# Side-chain requirements of a minibinder against pyruvate formate lyase-activating protein

The site on bacterial pyruvate formate lyase-activating protein poses a problem of mixed chemistry: phenylalanines and isoleucines lie among histidines, acids and bases. A binder has to cover nonpolar surface without depriving the neighboring polar groups of water or other partners.

Target sequence: MSNPPDSPTLHEDAQPRHAHGEDQSEKHGLVFNIQHFTIHDGPGIRTEVFLKGCALSCKWCSNPESISARQEPGVYASRCIGIDKCGYCLKVCSQCDQGVFLSHDNKITGIDPRLCTGCMQCADECPADAIVVWGNKMSVEEVMAEILDDLPFYEKSGGGVTISGGDPLIQWPFTLKILKQCRHHQIHTCVETELYCNPSILDAIYPHTDLVITDIKHMNSDRHRQYTGVENARILDNICKTVEMGKALIIRIPVIPGHNDSHENIRETATFISEELSNQVMQVQLLPYRPLGLEKYASLNRSYPLSDLQAYDIRKQKKELDHLVELMCLQGVPAVVGSSTQIV

Starting minibinder, 91 residues: SVFDEIYQSVEEIDALDETDKERAELYAEVADSYDINKLSKRDLKAMIYFIEATERTYRNSGDYDQEFLRNLEEKKQATKARLEYLEREDS

Predicted starting complex, target first:
Amino acid sequence: MSNPPDSPTLHEDAQPRHAHGEDQSEKHGLVFNIQHFTIHDGPGIRTEVFLKGCALSCKWCSNPESISARQEPGVYASRCIGIDKCGYCLKVCSQCDQGVFLSHDNKITGIDPRLCTGCMQCADECPADAIVVWGNKMSVEEVMAEILDDLPFYEKSGGGVTISGGDPLIQWPFTLKILKQCRHHQIHTCVETELYCNPSILDAIYPHTDLVITDIKHMNSDRHRQYTGVENARILDNICKTVEMGKALIIRIPVIPGHNDSHENIRETATFISEELSNQVMQVQLLPYRPLGLEKYASLNRSYPLSDLQAYDIRKQKKELDHLVELMCLQGVPAVVGSSTQIV
Amino acid sequence: SVFDEIYQSVEEIDALDETDKERAELYAEVADSYDINKLSKRDLKAMIYFIEATERTYRNSGDYDQEFLRNLEEKKQATKARLEYLEREDS
């Protein structure tokens, strides 16, 4: 009677779910957010496009709605006006009699993903926006229309487009078409990716990419798998390939208390950057721990994996981050605290 | 344009050695310095995006002053209402 929480997909989690580009529609992609006027994910003022799909399952993920490569409904129970007064979602759902909706105190609180067919009619009919859809199917043309409306912002600021999400390389044929269109319009391109992918994807993507942002989460591979679901060797190899291909690279280190913040791990990270990459990175950003996205976990009826850290005081971490930066700088690594600094 | 002035202010603020919280508070003051009733439809759109960026910057600080967030939401809704008003006049 086993119901494994992370099922046989452990091997699937170790590989991009849709890495084989010939099998994906390159005309459309699943986008869960587009943010205009972003300041912190590359130089200048940017438009950031967030794509669904991620091969990792990081315990500190701030965008849990990005991990699945499929559309999924989310429920914000506090917005529900009440089943007795409304009930439109129940009326339109073909699975309602099967118990697909979870409820408490006359409000819809969740949707059982094993019973849901994914039609999203419940979200369409919800007058209070208590049921939302994570993942909007968008054409390349629709994404480019959003981007081109922001052209004046890029010209004045030296900005452009950042493609992010979970990992935009999960939908790499769609990402490639966006990058090519951006390059055709002379828009600066940035890809924020986990780099857990077949390296041949980088051969396709990087000719159209100006800047790469990626994380190093732990230098010990067993710890890396424990915290993220995958080993680190492929990621480290792909970081080396990024430098070898001459791509501008920012490395981010999300510093998670008690997980990857040991002095040993920080020195090992700095040694990798200084010795294997010869410090050929634009910047190394040590990011304060922020338990973000907690409402999104609740909307997906999921528990935040690091619940013991939810009340962590970011101000206490500042001094520790400064010290970790000093350790890395002693090895010549261009390390800073935070991501708010614009990079030209 | 108003966007050019906003971006200039963002550059000046980002050159300060401030936290994300302090930076977001300064952005909010920039947003407050404009009379939304005098902005073009394009400038109103830019202002809405800037207020949203301000909110994101504040939330990244990990600090949640509910009064600050409420005031920011009120500014955003007033700006959206003004944009909608001008759009109705053109239709």

All structures and outcomes here are computational predictions, and binding has not been measured.

In the starting design, Phe3 of binder helix 1 and Tyr49, Phe50 and Ala53 of helix 3 gather around target Phe37. Binder Tyr7 lies against target Ile45, Lys156 and Ser157. Each candidate is made from, and compared with, the best design so far, called the template. Mutations always refer to the binder.

## Glu11Leu

Glu11Leu is predicted to be strongly beneficial and is carried forward. Neither side chain at this helix 1 position holds a steady target contact. Elsewhere, binder Asp14 gains packing against target Ile39 and a hydrogen bond to His40, while binder Tyr27 leaves Ile39. Removing a charge and favoring the helix may help this segment settle against the target.

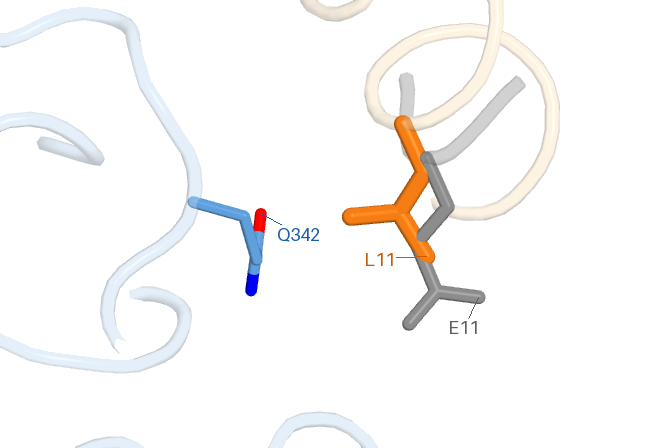
Glu11Leu, with the old side chain in gray, the new one in orange and target Gln342 in blue. Dashes in these pictures mark polar contacts in a single prediction; the description keeps to bonds found in a majority of the models.

## Tyr7Lys

Tyr7Lys underperforms the template by a wide margin in silico. The helix 1 tyrosine rests on target Ile45 and Ser157. Lysine keeps Ile45, reaches Phe153 and hydrogen-bonds to the target backbone at Pro152 and Glu155, while binder Asp14 loses target Ile39. The new contacts of a flexible, charged chain apparently cannot replace a broad aromatic ring.

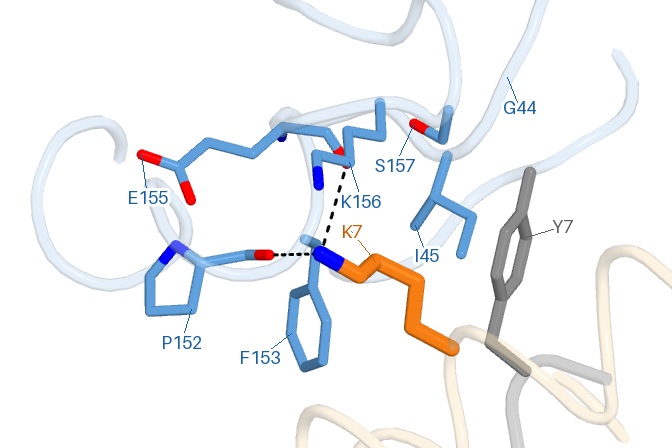
Tyr7Lys with target residues including Ile45, Pro152, Phe153, Glu155 and Ser157.

## Arg23Met

Arg23Met, in helix 2, is computed to be highly unfavorable. Neither residue engages the target steadily, although binder Arg56 loses its hydrogen bond to the backbone of target His36. The contacts do little to explain so large an effect.

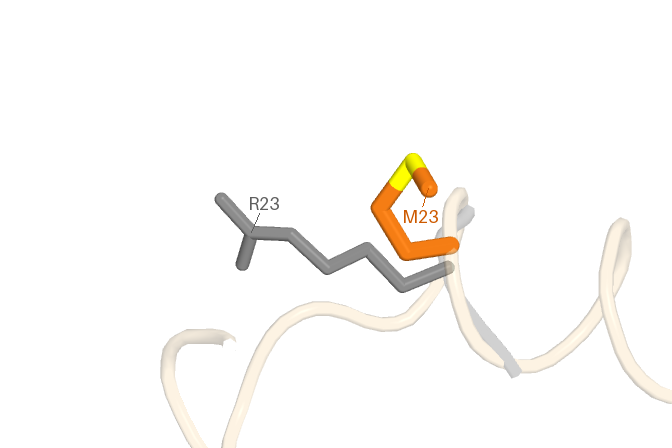
Arg23Met, with the old binder superposed on the new pose and no target residue near enough to draw.

## Val10Met

Val10Met is predicted to be helpful, and this candidate becomes the template. Valine in helix 1 touches target Phe37 and Ile39, whereas methionine retains only Ile39. On helix 3, binder Ala46 replaces Ala53 against target Phe37, and binder Asn60 gains target Leu292. The benefit may come from this wider adjustment in packing.

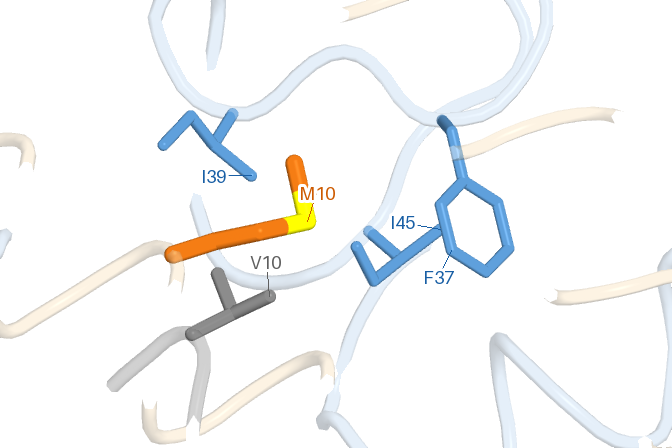
Val10Met with target Phe37, Ile39 and Ile45.

## Tyr7Gly + Leu11Phe + Asp20Asn

Tyr7Gly + Leu11Phe + Asp20Asn is predicted to be severely deleterious, and the binder can no longer be placed reliably. In the template, Tyr7 covers target Gly44, Ile45 and Ser157, binder Leu11 has no stable partner, and Asp20 of helix 2 forms a salt bridge with target Arg290. Losing the ring, destabilizing the helix with glycine or neutralizing the acid could each contribute, but their effects cannot be separated.

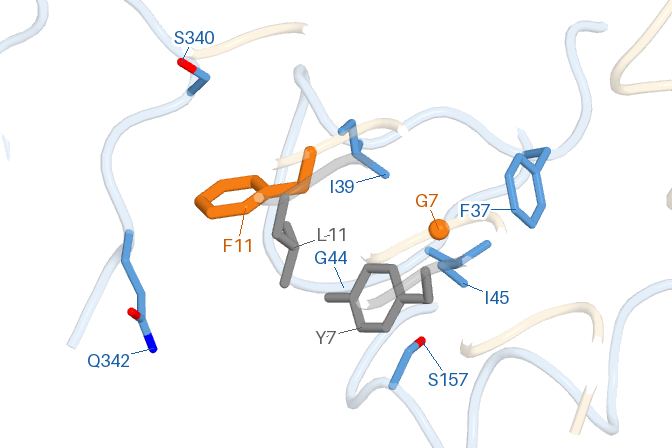
Tyr7Gly and Leu11Phe with target residues including Ile39, Gly44, Ile45 and Ser157.

## Thr19Tyr

The loop mutation Thr19Tyr is computed to be strongly unfavorable. Threonine only grazes target Arg315, while tyrosine finds no lasting contact and the binder shifts on the target. The bulky ring may be hard to accommodate in the previous orientation.

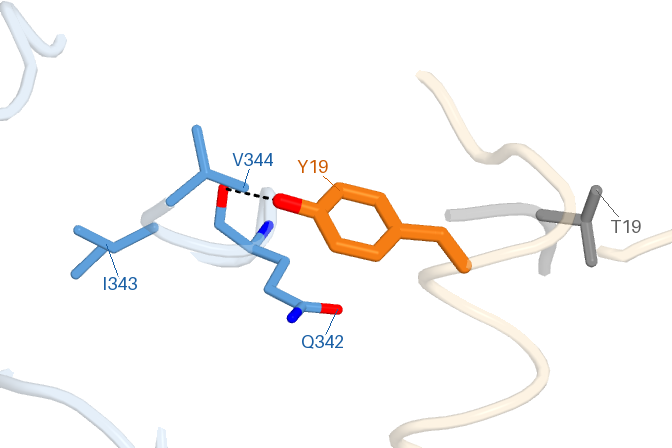
Thr19Tyr, with the old binder superposed on the new pose, near target Gln342, Ile343 and Val344.

## Asp4Met

Asp4Met is predicted to be neutral, so the template stands. This helix 1 position exchanges a salt bridge with target Lys156 for packing against Lys156 and Ser157. Binder Ile6 gains target Phe37, and binder Tyr7 gains Phe37 and Ile39. However, binder Asp14 loses target Ile39, and binder Lys45 and Tyr49 release target Asp149. Gains and losses appear to cancel.

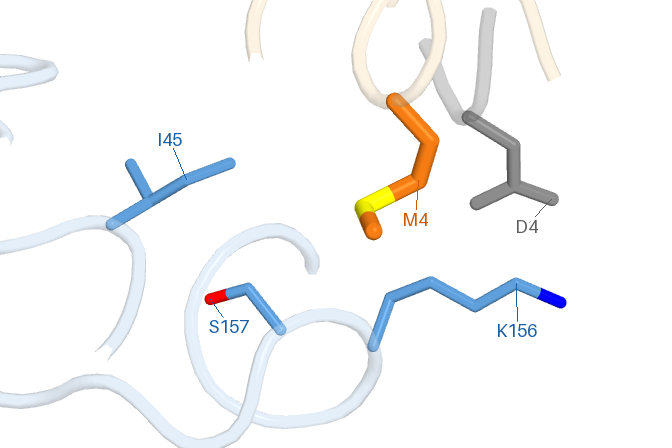
Asp4Met with target Ile45, Lys156 and Ser157.

## Tyr7His

In silico, Tyr7His underperforms the template. Histidine preserves the packing against target Ile45 and Ser157 but not Gly44, and binder Asp17 picks up target Lys318. The penalty is milder than that of lysine on the earlier template, suggesting that a smaller, more polar ring partly substitutes for tyrosine.

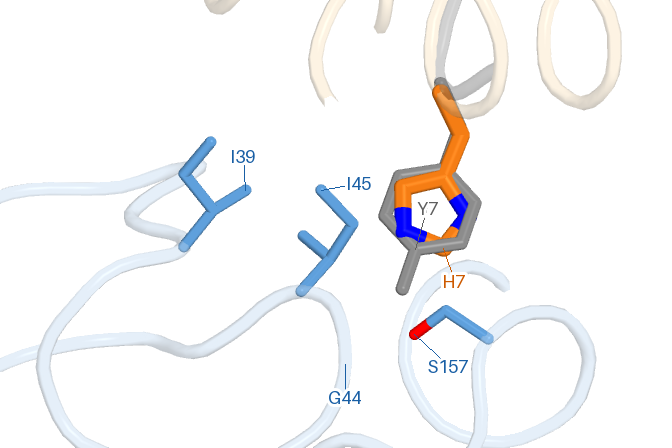
Tyr7His with target Ile39, Gly44, Ile45 and Ser157.

## Ile6Thr

Ile6Thr is predicted to be very harmful and yields no dependable binding pose. Isoleucine makes only marginal contact with target Phe37, too little to account for the result. Threonine, being more polar and a poorer helix former, may disturb how helix 1 packs within the binder.

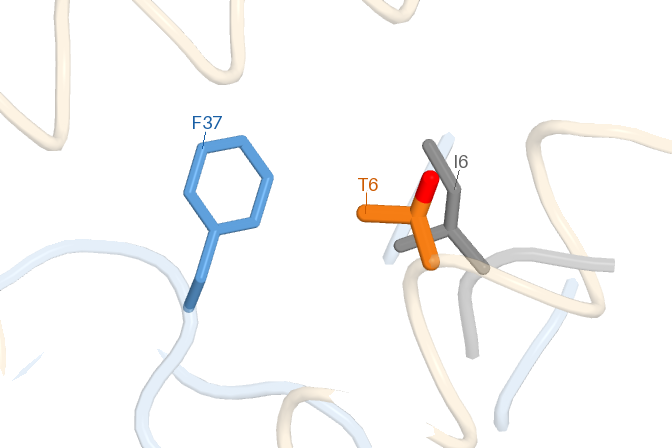
Ile6Thr beside target Phe37.

## Arg56Ser

The Arg56Ser candidate underperforms badly in silico. From helix 3, arginine lies against target Gln35 and hydrogen-bonds to the backbone of His36. Serine keeps neither interaction, probably because it is too short to reach this strand. Binder Lys45 also loses target Asp149.

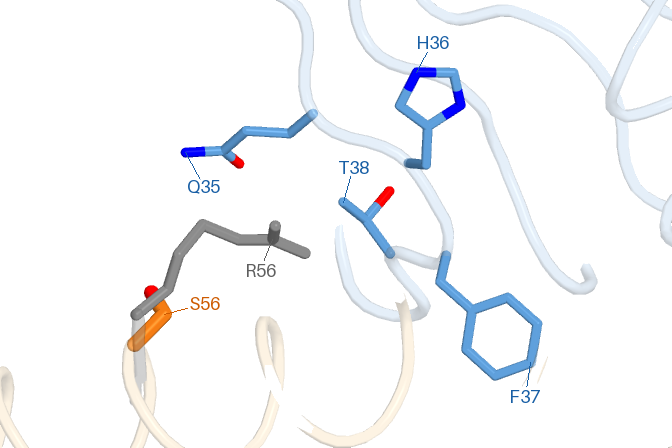
Arg56Ser with target Gln35, His36, Phe37 and Thr38.

## Leu11Met + Tyr49Val + Phe50Arg

Together, Leu11Met + Tyr49Val + Phe50Arg are computed to be highly unfavorable, leaving the binder's placement uncertain. Template Leu11 has no persistent contact. In helix 3, Tyr49 covers target His36, Phe37 and Phe153 and hydrogen-bonds to Asp149, while binder Phe50 also meets Phe37. Removing both rings and putting a charge beside nonpolar surface is a plausible cause, although none of these mutations is tested alone.

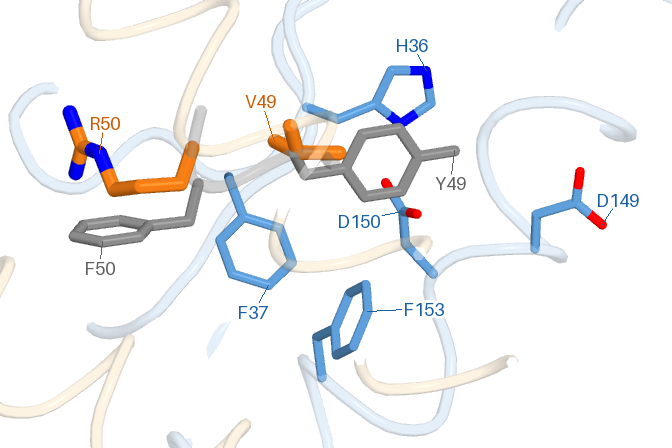
Tyr49Val and Phe50Arg with target His36, Phe37, Asp149, Asp150 and Phe153.

## Tyr64Arg

Tyr64Arg is predicted to be harmless, but offers no advantage and is not retained. The loop tyrosine leans on target Glu295, and arginine forms a salt bridge with the same residue. The cost of desolvating the charges may offset their attraction.

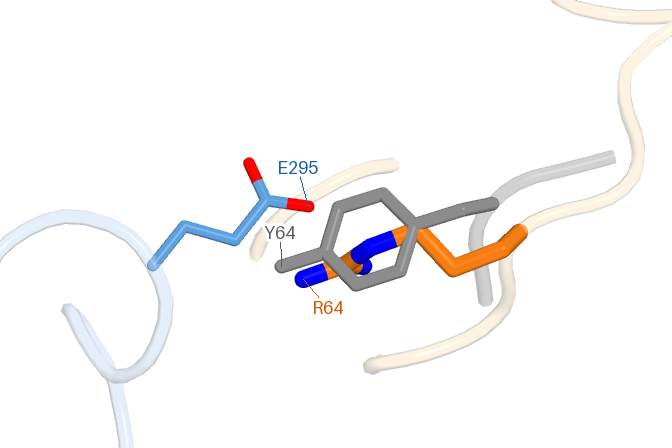
Tyr64Arg beside target Glu295.

## Asp4Met + Glu18Val + Arg42Leu

Asp4Met + Glu18Val + Arg42Leu outperforms the template in silico and replaces it. Met4 again trades the salt bridge for packing against target Lys156 and Ser157. Loop position 18 has no steady contact before or after. In helix 3, Leu42 keeps the arginine's contact with target Pro152 and adds Phe153.

Binder Ile6 and Tyr7 gain target Phe37, and Tyr7 also gains Ile39. Meanwhile, binder Phe50 leaves Phe37, and binder Lys45 and Tyr49 release target Asp149. Since Asp4Met alone is neutral, the benefit probably involves one or both of the other mutations. Leucine suits the nonpolar proline and phenylalanine, but its contribution is not isolated.

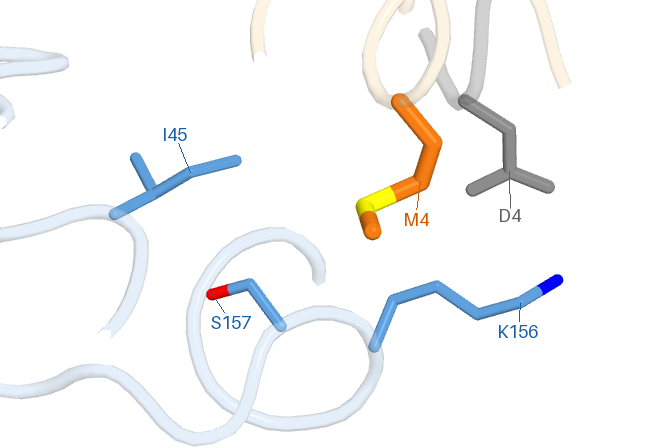
Asp4Met in the combined candidate, with target Ile45, Lys156 and Ser157.

## Leu11Val

Leu11Val performs on a par with the template in silico and is not adopted. Leu11 now packs against target Ile39, whereas valine merely brushes Ile39 and Gln342. Binder Thr19 gains target Arg315. This tolerance suggests that the earlier benefit at position 11 owes more to removing glutamate than to leucine's exact shape.

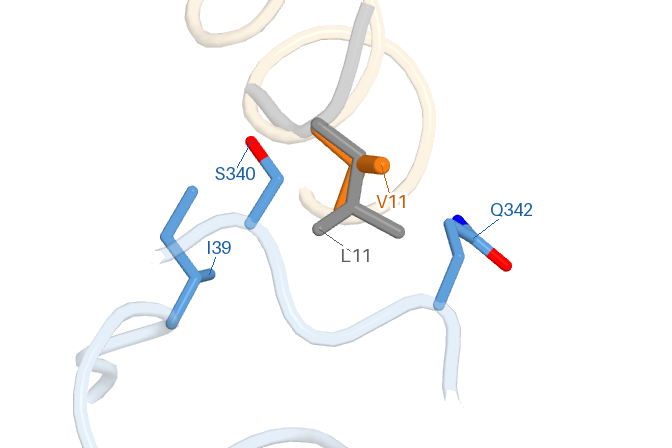
Leu11Val with target Ile39, Ser340 and Gln342.

## Ala15Leu

Ala15Leu is computed to be neutral, leaving the template unchanged. Alanine in helix 1 has no regular target partner, while leucine reaches target Ser340. A nonpolar contact with a small polar loop residue presumably adds little.

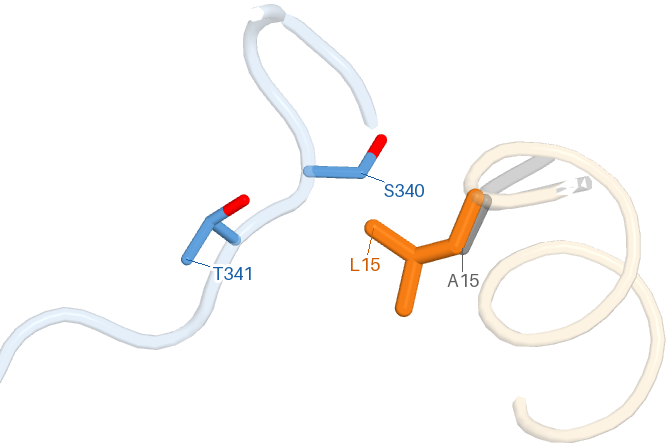
Ala15Leu with target Ser340 and Thr341.

## The final design and what the predictions favor

The best design is Asp4Met + Val10Met + Glu11Leu + Glu18Val + Arg42Leu. It far outperforms the starting design in silico, and its interface is predicted with confidence.

Final sequence: SVFMEIYQSMLEIDALDVTDKERAELYAEVADSYDINKLSKLDLKAMIYFIEATERTYRNSGDYDQEFLRNLEEKKQATKARLEYLEREDS

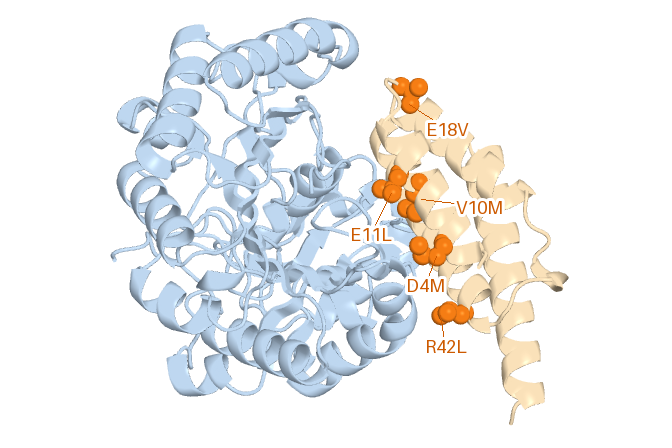
The final complex, with the target in pale blue, the binder in pale orange and side chains that differ from the start as orange spheres.

The predictions favor a broad nonpolar face over target Phe37, Ile39, Ile45 and Phe153. Binder helix 1 supplies Phe3, Ile6, Tyr7, Met10 and Leu11, and helix 3 supplies Leu42, Ala46 and Tyr49. Among the residues compared, tyrosine is preferred at position 7, isoleucine at 6, methionine at 10, and leucine or valine at 11.

Around this face, the modelled interface is polar: binder Asp14 meets target His40 and Ser340, binder Asp20 pairs with target Arg290, and the long side chain of binder Arg56 reaches target Gln35. Binder positions 4, 15 and 64 accept either residue tried.

The predictions argue against shrinking or charging position 7, making position 6 polar, shortening Arg56, placing tyrosine at 19 or replacing Arg23 with methionine. Removing the rings at 49 and 50 together also appears risky, although that evidence comes from a combined candidate.